# Fitting an antibody Fv to a DUF1330 domain-containing protein

A site that mixes hydrophobic and charged side chains poses a chemical problem: a binder must cover the former without stripping the latter of water and leaving them unpaired. The target here, a DUF1330 domain-containing protein from Alphaproteobacteria, presented such a surface, built mostly from helices and strands.

Target sequence: MSFVLVDILPLKPGATLEEAVAYFDGLKPVFERHGLQRLDQPLRAEKALRGAVPANLVNLFQTADPESSLKGMSEDPEYQSQMARRDQLFDLEQATILLTARMS

Starting Fv: VH: QVQLVQSGAEVKKPGASVKVSCKASGYTLTNYDIHWVRQAPGQGLEWMGYIDPHNGTTKYHQNFKDRVTMTRDTSISTAYMELSRLRSDDTAVYYCARDNYTFGGPLGMDYWGQGTTVTVSS VL: DIVMSQSPSSLSASVGDRVTITCKSSQSISSNNNISIIVAWYQQKPGKSPKLLIYWNDKLESGVPDRFSGSGSGTDFTLTISSLQPEDFATYYCQQGLGGATFGQGTKLEIK

Folding the sequences together gives this model.
């Protein structure tokens, strides 16, 4: 079964989309060893058409085993070493992360 | 070996404050959230809030937000929970617990402290 | 806040029995977030700290016997003990983790 993690990420004041994309690009080997594959280019939030979800960057990651992927990321020393950079770039308090499944 | 060791039992009078410590070993404190959960005698588990020890961000349950403060000292790998304006119904065992996930809100609390008994009596 | 309602509040069973404990989350009339919750299950023996059994609805924590299993989705969740052992006498709690944590009120399991 295939799942898609949907990261809807607002940035911290002073952070740029370029820096945010570079953060994820730098972690690509870490994502991949934990079974996460980014589906497309990262997406820039352009307009809120309905609702008030804070967003600047949207990522889509496919995984066959989302629990194993997220636990593996959390325990990974290379990911952990980048948590200060993550916190400088992203407002995780306002972020939305959804686990979605492909329908049939 | 991951371990959370809490400070000893406390006896307090109504209106006082208590500060419970939770020392982490066997892992880096700042990599995982610390939750505080209490259990009154004969009662169930009641979540009080969490702290992200990396940056000090907290979230408190609404029932405690006016009286609880969660802090940490990363230099000694220790998290703290302070509850003020104590009442007799704050008599409980207070636990710290580690989240098994780093994004806030527990997907499971995989390691627990031994508990700290706080008794509030006049 | 999400409320977690456990049933039964207590139960007696014999060694070898199959035991199920259920947990239901409250529903928001107009909110989709309640249908996507993730649940953990804990065992607590008298005088001891809780012990994680199941997380992510159905994932077995390391070192937990495989007679324990979790299932469910949406708002309805179940912990199952496939063949009850004497050491399984305890109180069991479910817990949701969206935006914090909420525990069920507990289920006391007594062995006949």
């Amino acid at each position: 079964m295939s799942f898609v993690l949907v990261d809807i990420l607002p940035l911290k004041p002073g952070a740029t989309l370029e820096e945010a994309v570079a953060y994820f690009d730098g972690l690509k080997p870490v994502f991949e060893r934990h079974g996460l594959q980014r589906l497309d280019q990262p997406l820039r939030a352009e307009k809120a058409l309905r609702g008030a979800v804070p967003a600047n960057l949207v990522n889509l990651f496919q995984t066959a085993d989302p629990e194993s992927s997220l636990k593996g990321m959390s325990e990974d020393p290379e990911y952990q070493s980048q948590m200060a950079r993550r916190d400088q770039l992203f407002d995780l308090e306002q972020a939305t992360i959804l686990l979605t499944a492909r329908m049939s | 070996q991951v371990q959370l060791v809490q400070s000893g039992a406390e006896v307090k009078k109504p209106g006082a404050s208590v500060k419970v410590s939770c020392k982490a070993s066997g892992y880096t404190l700042t990599n995982y959230d610390i939750h505080w959960v209490r259990q009154a005698p004969g009662q169930g588990l009641e979540w009080m809030g969490y702290i992200d020890p990396h940056n000090g961000t907290t979230k408190y349950h609404q029932n405690f937000k006016d009286r609880v403060t969660m802090t940490r000292d990363t230099s000694i790998s220790t998290a703290y929970m302070e509850l003020s304006r104590l009442r007799s119904d704050d008599t409980a065992v207070y636990y710290c617990a580690r989240d098994n996930y780093t994004f806030g809100g527990p997907l499971g609390m995989d390691y627990w402290g031994q508990g700290t008994t706080v008794t509030v009596s006049s | 806040d999400i409320v977690m309602s456990q049933s039964p509040s207590s139960l007696s069973a014999s060694v070898g029995d199959r035991v199920t404990i259920t947990c239901k989350s409250s529903q928001s009339i107009s909110s989709n977030n309640n249908i996507s919750i993730i649940v953990a299950w804990y065992q607590q023996k008298p005088g001891k700290s809780p012990k994680l059994l199941i997380y992510w609805n159905d994932k077995l924590e390391s070192g937990v016997p495989d007679r324990f299993s979790g299932s469910g989705s949406g708002t309805d969740f179940t912990l199952t003990i496939s063949s009850l052992q004497p050491e399984d006498f305890a109180t069991y709690y479910c817990q949701q983790g969206l935006g914090g944590a909420t525990f069920g009120q507990g289920t006391k399991l007594e062995i006949k």

Every structure and outcome reflects a prediction model's view of the interface, not a laboratory measurement. Each step was compared with the incumbent, the best design so far. The prefixes H: and L: mark the binder's heavy and light chains, each numbered sequentially, and target residues have no prefix.

## Step 1: L:lysine 59 to tyrosine

L:Lys59, in CDR-L2, lay against Glu67 on a target helix. In predicted binding, the advantage went to the incumbent by a wide margin. The variant could not be placed reliably, but a bulky ring may have fitted poorly where a flexible side chain had been.

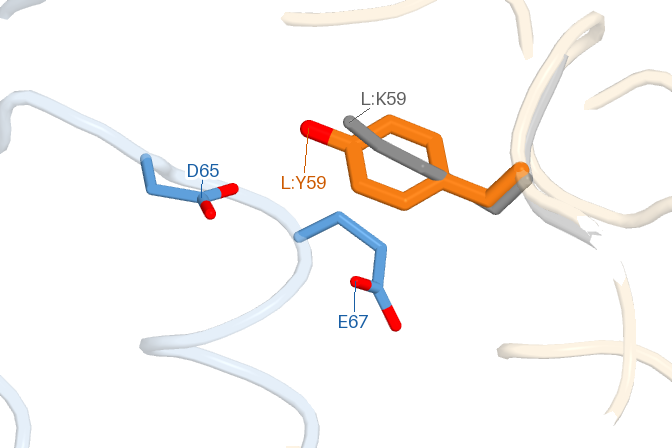
L:lysine 59 (gray) to tyrosine (orange) near target Asp65 and Glu67 (blue), with the variant overlaid on the earlier pose. Only one of the repeated predictions is pictured each time, with dashes for its possible hydrogen bonds; the text follows the consensus of the predictions, so the two can differ.

## Step 2: H:asparagine 31 to tryptophan

H:Asn31, in CDR-H1, touched and hydrogen-bonded to Gln80. The tryptophan variant's affinity was estimated to be lower than the incumbent's. No dependable pose emerged; possibly the indole could not reproduce the small amide's pairing.

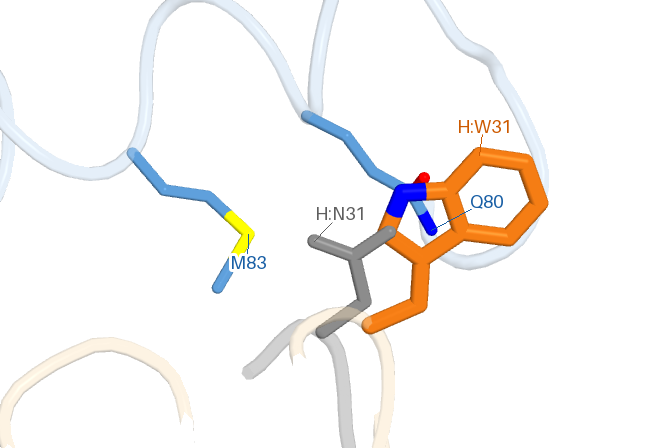
H:asparagine 31 to tryptophan, with Gln80 and Met83.

## Step 3: H:threonine 30 and H:asparagine 55 to phenylalanine, H:phenylalanine 103 to isoleucine

H:Thr30 grazed Met83, H:Asn55 hydrogen-bonded to Asp87, and H:Phe103, in CDR-H3, rested on Tyr79. Predicted affinity decreased sharply. The variant's placement was uncertain, and no single edit could be blamed.

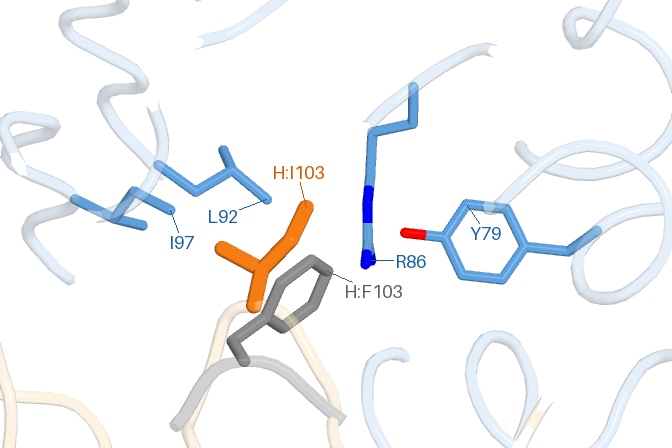
H:phenylalanine 103 to isoleucine, with Tyr79, Arg86, Leu92 and Ile97.

## Step 4: H:tyrosine 50 to asparagine, H:tyrosine 101 to leucine, H:phenylalanine 103 to tryptophan

H:Tyr50 brushed Glu93, while H:Tyr101 met Leu70 and H:Phe103 met Tyr79. Modelled binding was a tie, so the incumbent stayed. H:Trp103 hydrogen-bonded to Asp7 and contacted Leu92 and Ile97, but the other new residues made no lasting contact. Gains and losses may have cancelled.

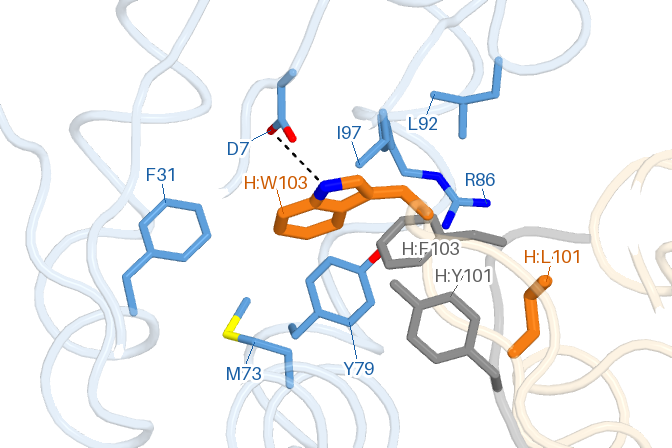
H:phenylalanine 103 to tryptophan and H:tyrosine 101 to leucine, with Asp7, Tyr79, Leu92 and Ile97.

## Step 5: H:glycine 104 to valine

H:Gly104, in CDR-H3, had no consistent target contact. The valine variant's affinity was estimated to be far higher, and it became the incumbent. H:Val104 settled against Leu70, probably burying hydrophobic surface that glycine, lacking a side chain, could not cover.

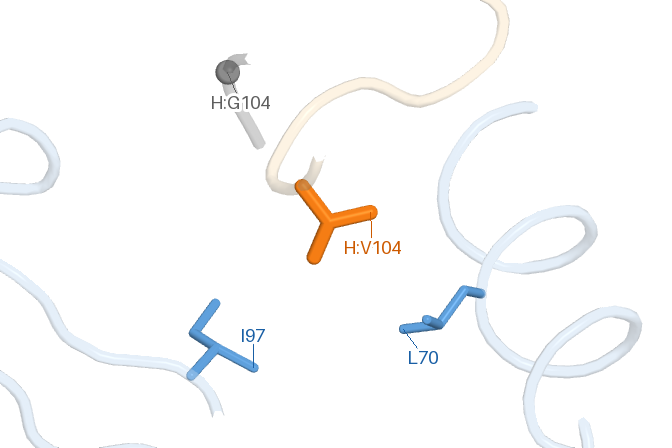
H:glycine 104 to valine near Leu70 and Ile97, with the old binder overlaid on the new pose.

## Step 6: H:threonine 57 to glutamate, H:tyrosine 101 to phenylalanine, H:phenylalanine 103 to tyrosine

In this incumbent, H:Thr57 grazed Glu93, H:Tyr101 hydrogen-bonded to Glu67 and covered Leu70 and Lys71, and H:Phe103 touched Leu70, Met73 and Tyr79. Predicted affinity increased, and all three edits were kept.

H:Glu57 formed a salt bridge with Lys12, H:Phe101 stayed on Leu70 and Lys71, and H:Tyr103 hydrogen-bonded to Asp7 while contacting Leu92 and Ile97. Elsewhere, H:Lys59 paired with Glu93, although CDR-H2 lost its hydrogen bonds to Asp87. The new polar pairings plausibly helped together.

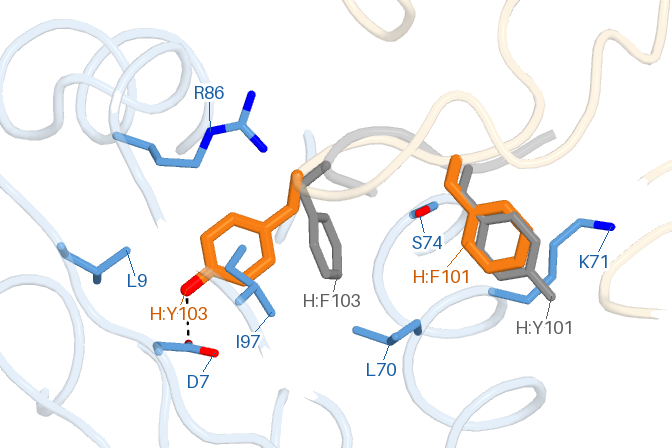
H:phenylalanine 103 to tyrosine and H:tyrosine 101 to phenylalanine, with Asp7, Leu70, Lys71 and Ile97.

## Step 7: H:aspartate 33 to tyrosine, H:threonine 102 to isoleucine

H:Asp33 had no stable target partner; H:Thr102 hydrogen-bonded to Ser74 and Arg86 and touched Tyr79 and Met83. The predicted binding advantage lay with the incumbent. H:Tyr33 only skimmed Arg86. H:Ile102 kept the packing but bonded to Ser74 and Arg86 through backbone alone, so losing the hydroxyl may have mattered.

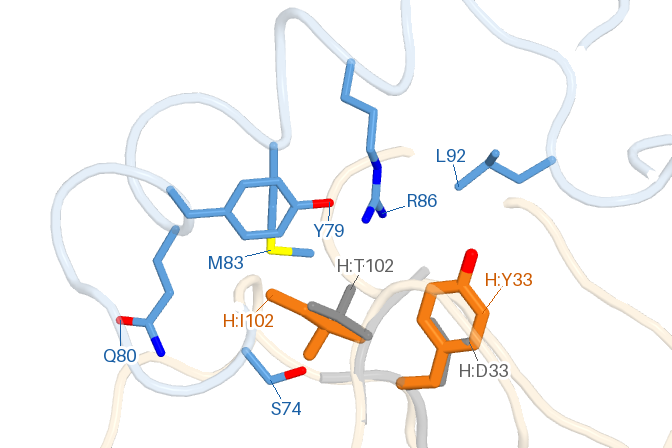
H:threonine 102 to isoleucine and H:aspartate 33 to tyrosine, with Ser74, Tyr79, Met83 and Arg86.

## Step 8: H:asparagine 100 to alanine, L:isoleucine 29 to threonine

H:Asn100 brushed Lys71 and Ser74, while L:Ile29 made no persistent contact. The variant's affinity was estimated to be higher, and both edits were carried forward. Contacts at these positions were unchanged, although H:Tyr32 switched its hydrogen bond from the Ser74 backbone to Gln80. The contacts did not clearly explain the gain.

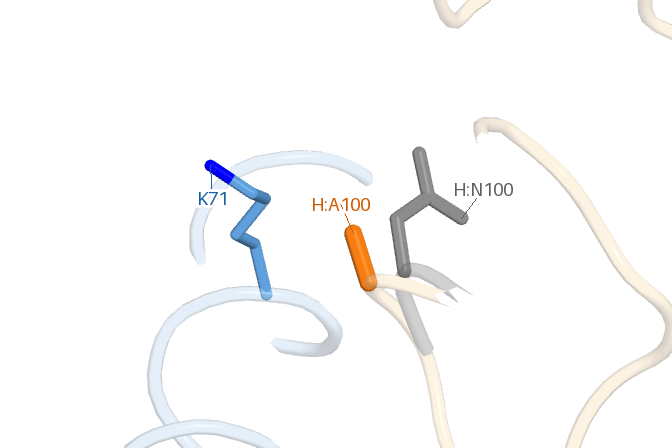
H:asparagine 100 to alanine, with Lys71.

## Step 9: H:tyrosine 103 to methionine

H:Tyr103 hydrogen-bonded to Asp7 and lay against Leu92 and Ile97. With methionine, predicted affinity decreased. H:Met103 contacted Tyr79 instead, suggesting that the ring and hydroxyl had together secured a mixed hydrophobic and acidic patch.

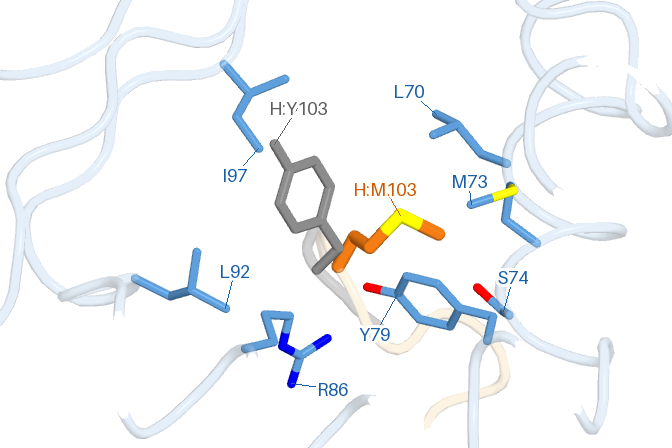
H:tyrosine 103 to methionine, with Tyr79, Leu92 and Ile97.

## Step 10: H:asparagine 31 to glutamine, L:tyrosine 55 to glutamate

H:Asn31 paired with Gln80; the framework residue L:Tyr55 hydrogen-bonded to Glu67 and leaned on Lys71. Computed binding favored the incumbent. H:Gln31 preserved the Gln80 contacts. L:Glu55 formed a salt bridge with Lys71 but sat near Glu67, where repulsion and lost ring packing may have outweighed it.

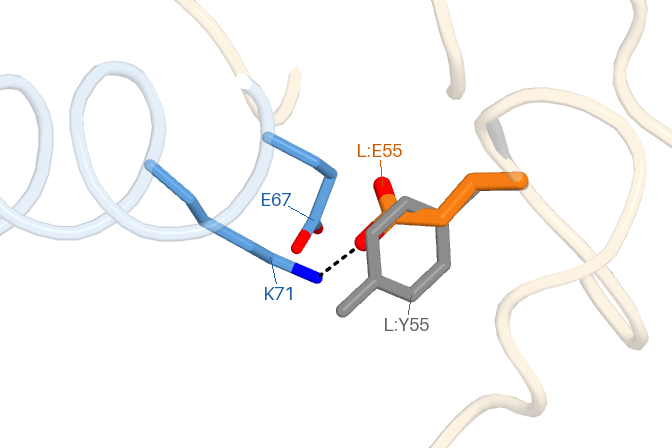
L:tyrosine 55 to glutamate, with Glu67 and Lys71.

## Step 11: H:tyrosine 32 to lysine

H:Tyr32, in CDR-H1, hydrogen-bonded to Gln80. The lysine variant's affinity was estimated to be close to that of the incumbent, which stayed. H:Lys32 touched Ser74 and formed a salt bridge with Glu75, perhaps offset by the lost hydrogen bond and by H:Asp110 approaching that same glutamate.

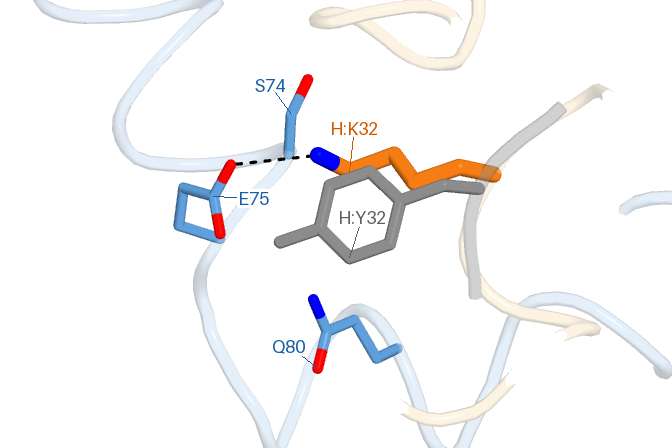
H:tyrosine 32 to lysine, with Ser74, Glu75 and Gln80.

## Step 12: H:lysine 59 to valine, L:tyrosine 55 to phenylalanine

H:Lys59 formed a salt bridge with Glu93, and L:Tyr55 a hydrogen bond with Glu67. Predicted affinity was maintained, and the edits were not adopted. Both polar links disappeared while packing persisted, suggesting that those links added little over contact with water.

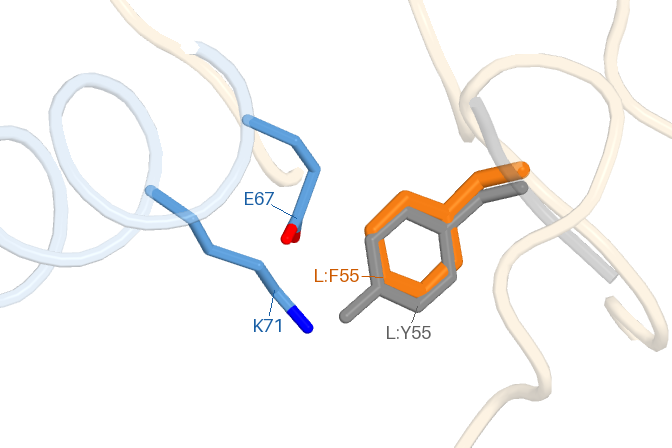
L:tyrosine 55 to phenylalanine, with Glu67 and Lys71.

## Step 13: H:alanine 100 to serine, H:phenylalanine 101 to asparagine, L:tryptophan 56 to tyrosine

H:Ala100 grazed Lys71 and Ser74, H:Phe101 covered Leu70 and Lys71, and L:Trp56 spanned Pro66, Glu67 and Leu70. The incumbent held a large advantage in predicted binding. H:Ser100 skimmed Ser74, H:Asn101 moved to Met83 and Arg86, and L:Tyr56 retained only Glu67. Losing aromatic cover over Leu70 was a likely cost.

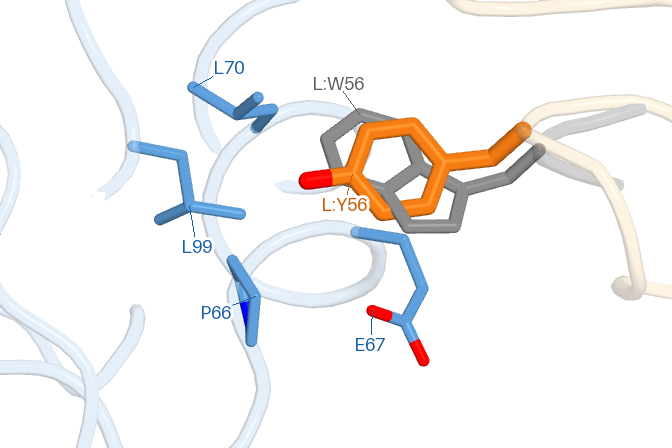
L:tryptophan 56 to tyrosine, with Pro66, Glu67, Leu70 and Leu99.

## Step 14: H:tyrosine 103 to leucine

H:Tyr103 engaged Asp7, Leu92 and Ile97. The leucine variant's affinity was estimated to be lower than the incumbent's. H:Leu103 touched Arg86 and Leu92 but, like methionine, lost Asp7 and Ile97. Hydrophobicity alone seemed insufficient here.

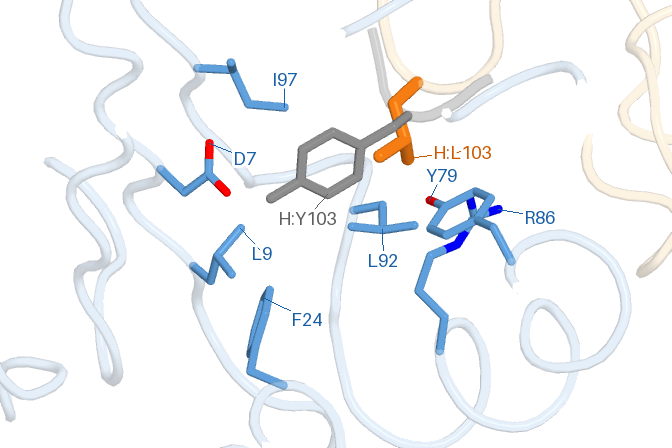
H:tyrosine 103 to leucine, with Asp7, Arg86, Leu92 and Ile97.

## Step 15: H:proline 106 to isoleucine

H:Pro106, in CDR-H3, made no sustained target contact. Expected affinity was maintained, and proline stayed. Isoleucine found no partner either, which probably explained the tolerance. Elsewhere, H:His54 gained a hydrogen bond to Asp87 as H:Tyr50 lost its bond to Glu93.

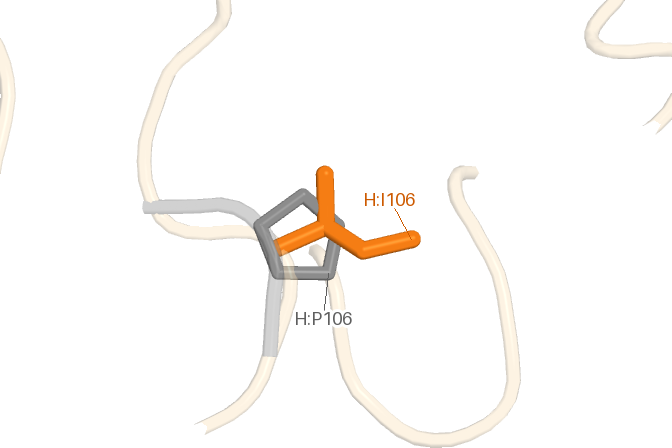
H:proline 106 to isoleucine, with no target residue near enough to draw.

## Step 16: H:phenylalanine 101 to aspartate, H:threonine 102 to isoleucine, L:isoleucine 37 to valine

H:Phe101 rested on Leu70 and Lys71, H:Thr102 engaged Ser74, Tyr79 and Arg86, and L:Ile37 had no regular target partner. The modelled binding advantage went to the incumbent. H:Asp101 bonded to Tyr79 and Arg86, H:Ile102 shifted to Leu92 and Glu93, and L:Val37 remained unengaged. The new contacts apparently did not repay leaving Leu70 and Ser74.

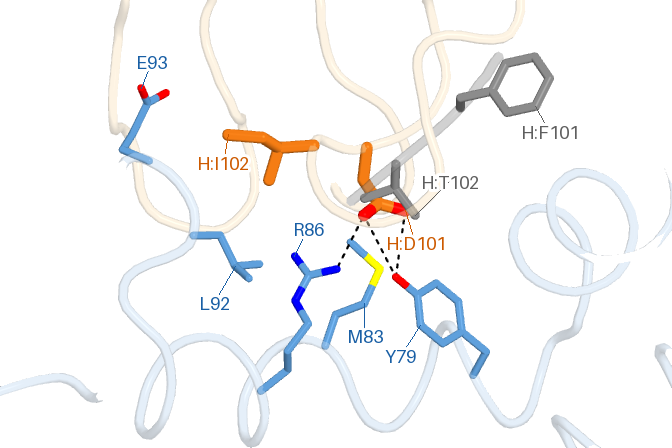
H:phenylalanine 101 to aspartate and H:threonine 102 to isoleucine near Tyr79, Arg86 and Leu92, with the old binder overlaid on the new pose.

## Step 17: H:aspartate 52 to lysine, L:lysine 59 to glutamate

H:Asp52, in CDR-H2, sat near the similarly charged Asp87, and L:Lys59 lay against Glu67. The variant's affinity was estimated to be higher, making it the incumbent. H:His54 gained contact with Met83 and a hydrogen bond to Asp87, which may have helped. Yet H:Lys52 neared Arg86, L:Glu59 touched Glu67, and H:Glu57 approached Asp87, so charge pairing did not explain the result.

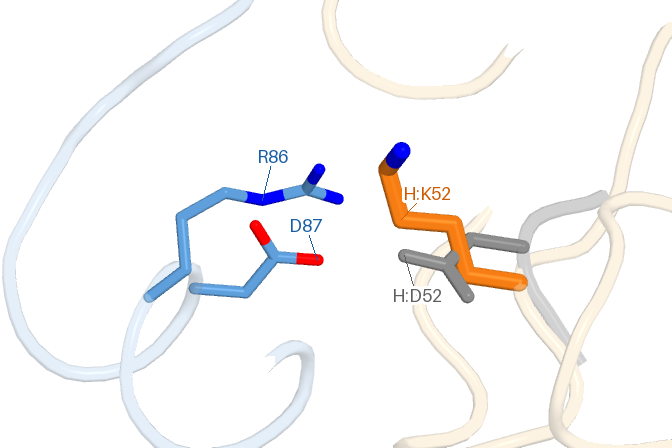
H:aspartate 52 to lysine, with Arg86 and Asp87.

## The resulting design and the target's preferences

The step 17 variant was best overall, with a confidently modelled interface and predicted binding far better than the start's. It combined the edits of steps 5, 6, 8 and 17.

Final Fv: VH: QVQLVQSGAEVKKPGASVKVSCKASGYTLTNYDIHWVRQAPGQGLEWMGYIKPHNGETKYHQNFKDRVTMTRDTSISTAYMELSRLRSDDTAVYYCARDAFTYVGPLGMDYWGQGTTVTVSS VL: DIVMSQSPSSLSASVGDRVTITCKSSQSTSSNNNISIIVAWYQQKPGKSPKLLIYWNDELESGVPDRFSGSGSGTDFTLTISSLQPEDFATYYCQQGLGGATFGQGTKLEIK

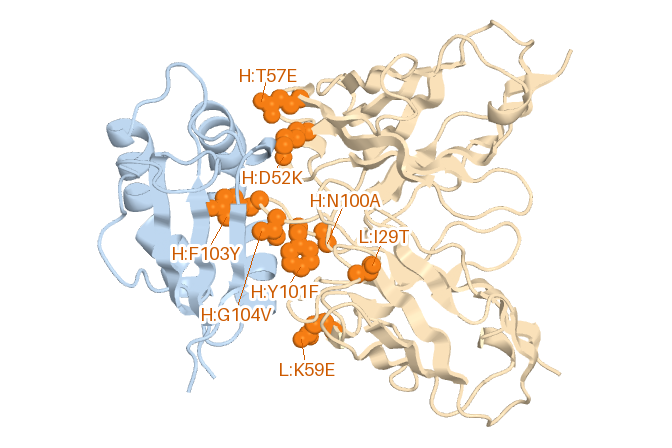
The final complex, with the target pale blue, the binder pale orange and side chains that differ from the start as orange spheres.

The predictions favored hydrophobic cover over Leu70, supplied by H:Phe101, L:Trp56 and H:Val104. The valine, which also came to touch Ile97, gave a large predicted gain on its own. At H:103 they favored tyrosine, a ring able to meet Leu92 and Ile97 while donating a hydrogen bond to Asp7.

Polar residues surrounded this core: H:Thr102 at Ser74 and Arg86, H:Asn31 and H:Tyr32 at Gln80, H:His54 at Asp87, and H:Glu57 at Lys12. Added salt bridges, however, were an unreliable guide to predicted affinity.

The predictions argued against methionine or leucine at H:103, tryptophan at H:31 and tyrosine at L:59. Less certainly, because these edits came in groups, they disfavored isoleucine at H:102, glutamate at L:55, a smaller ring at L:56 and small polar side chains at H:101.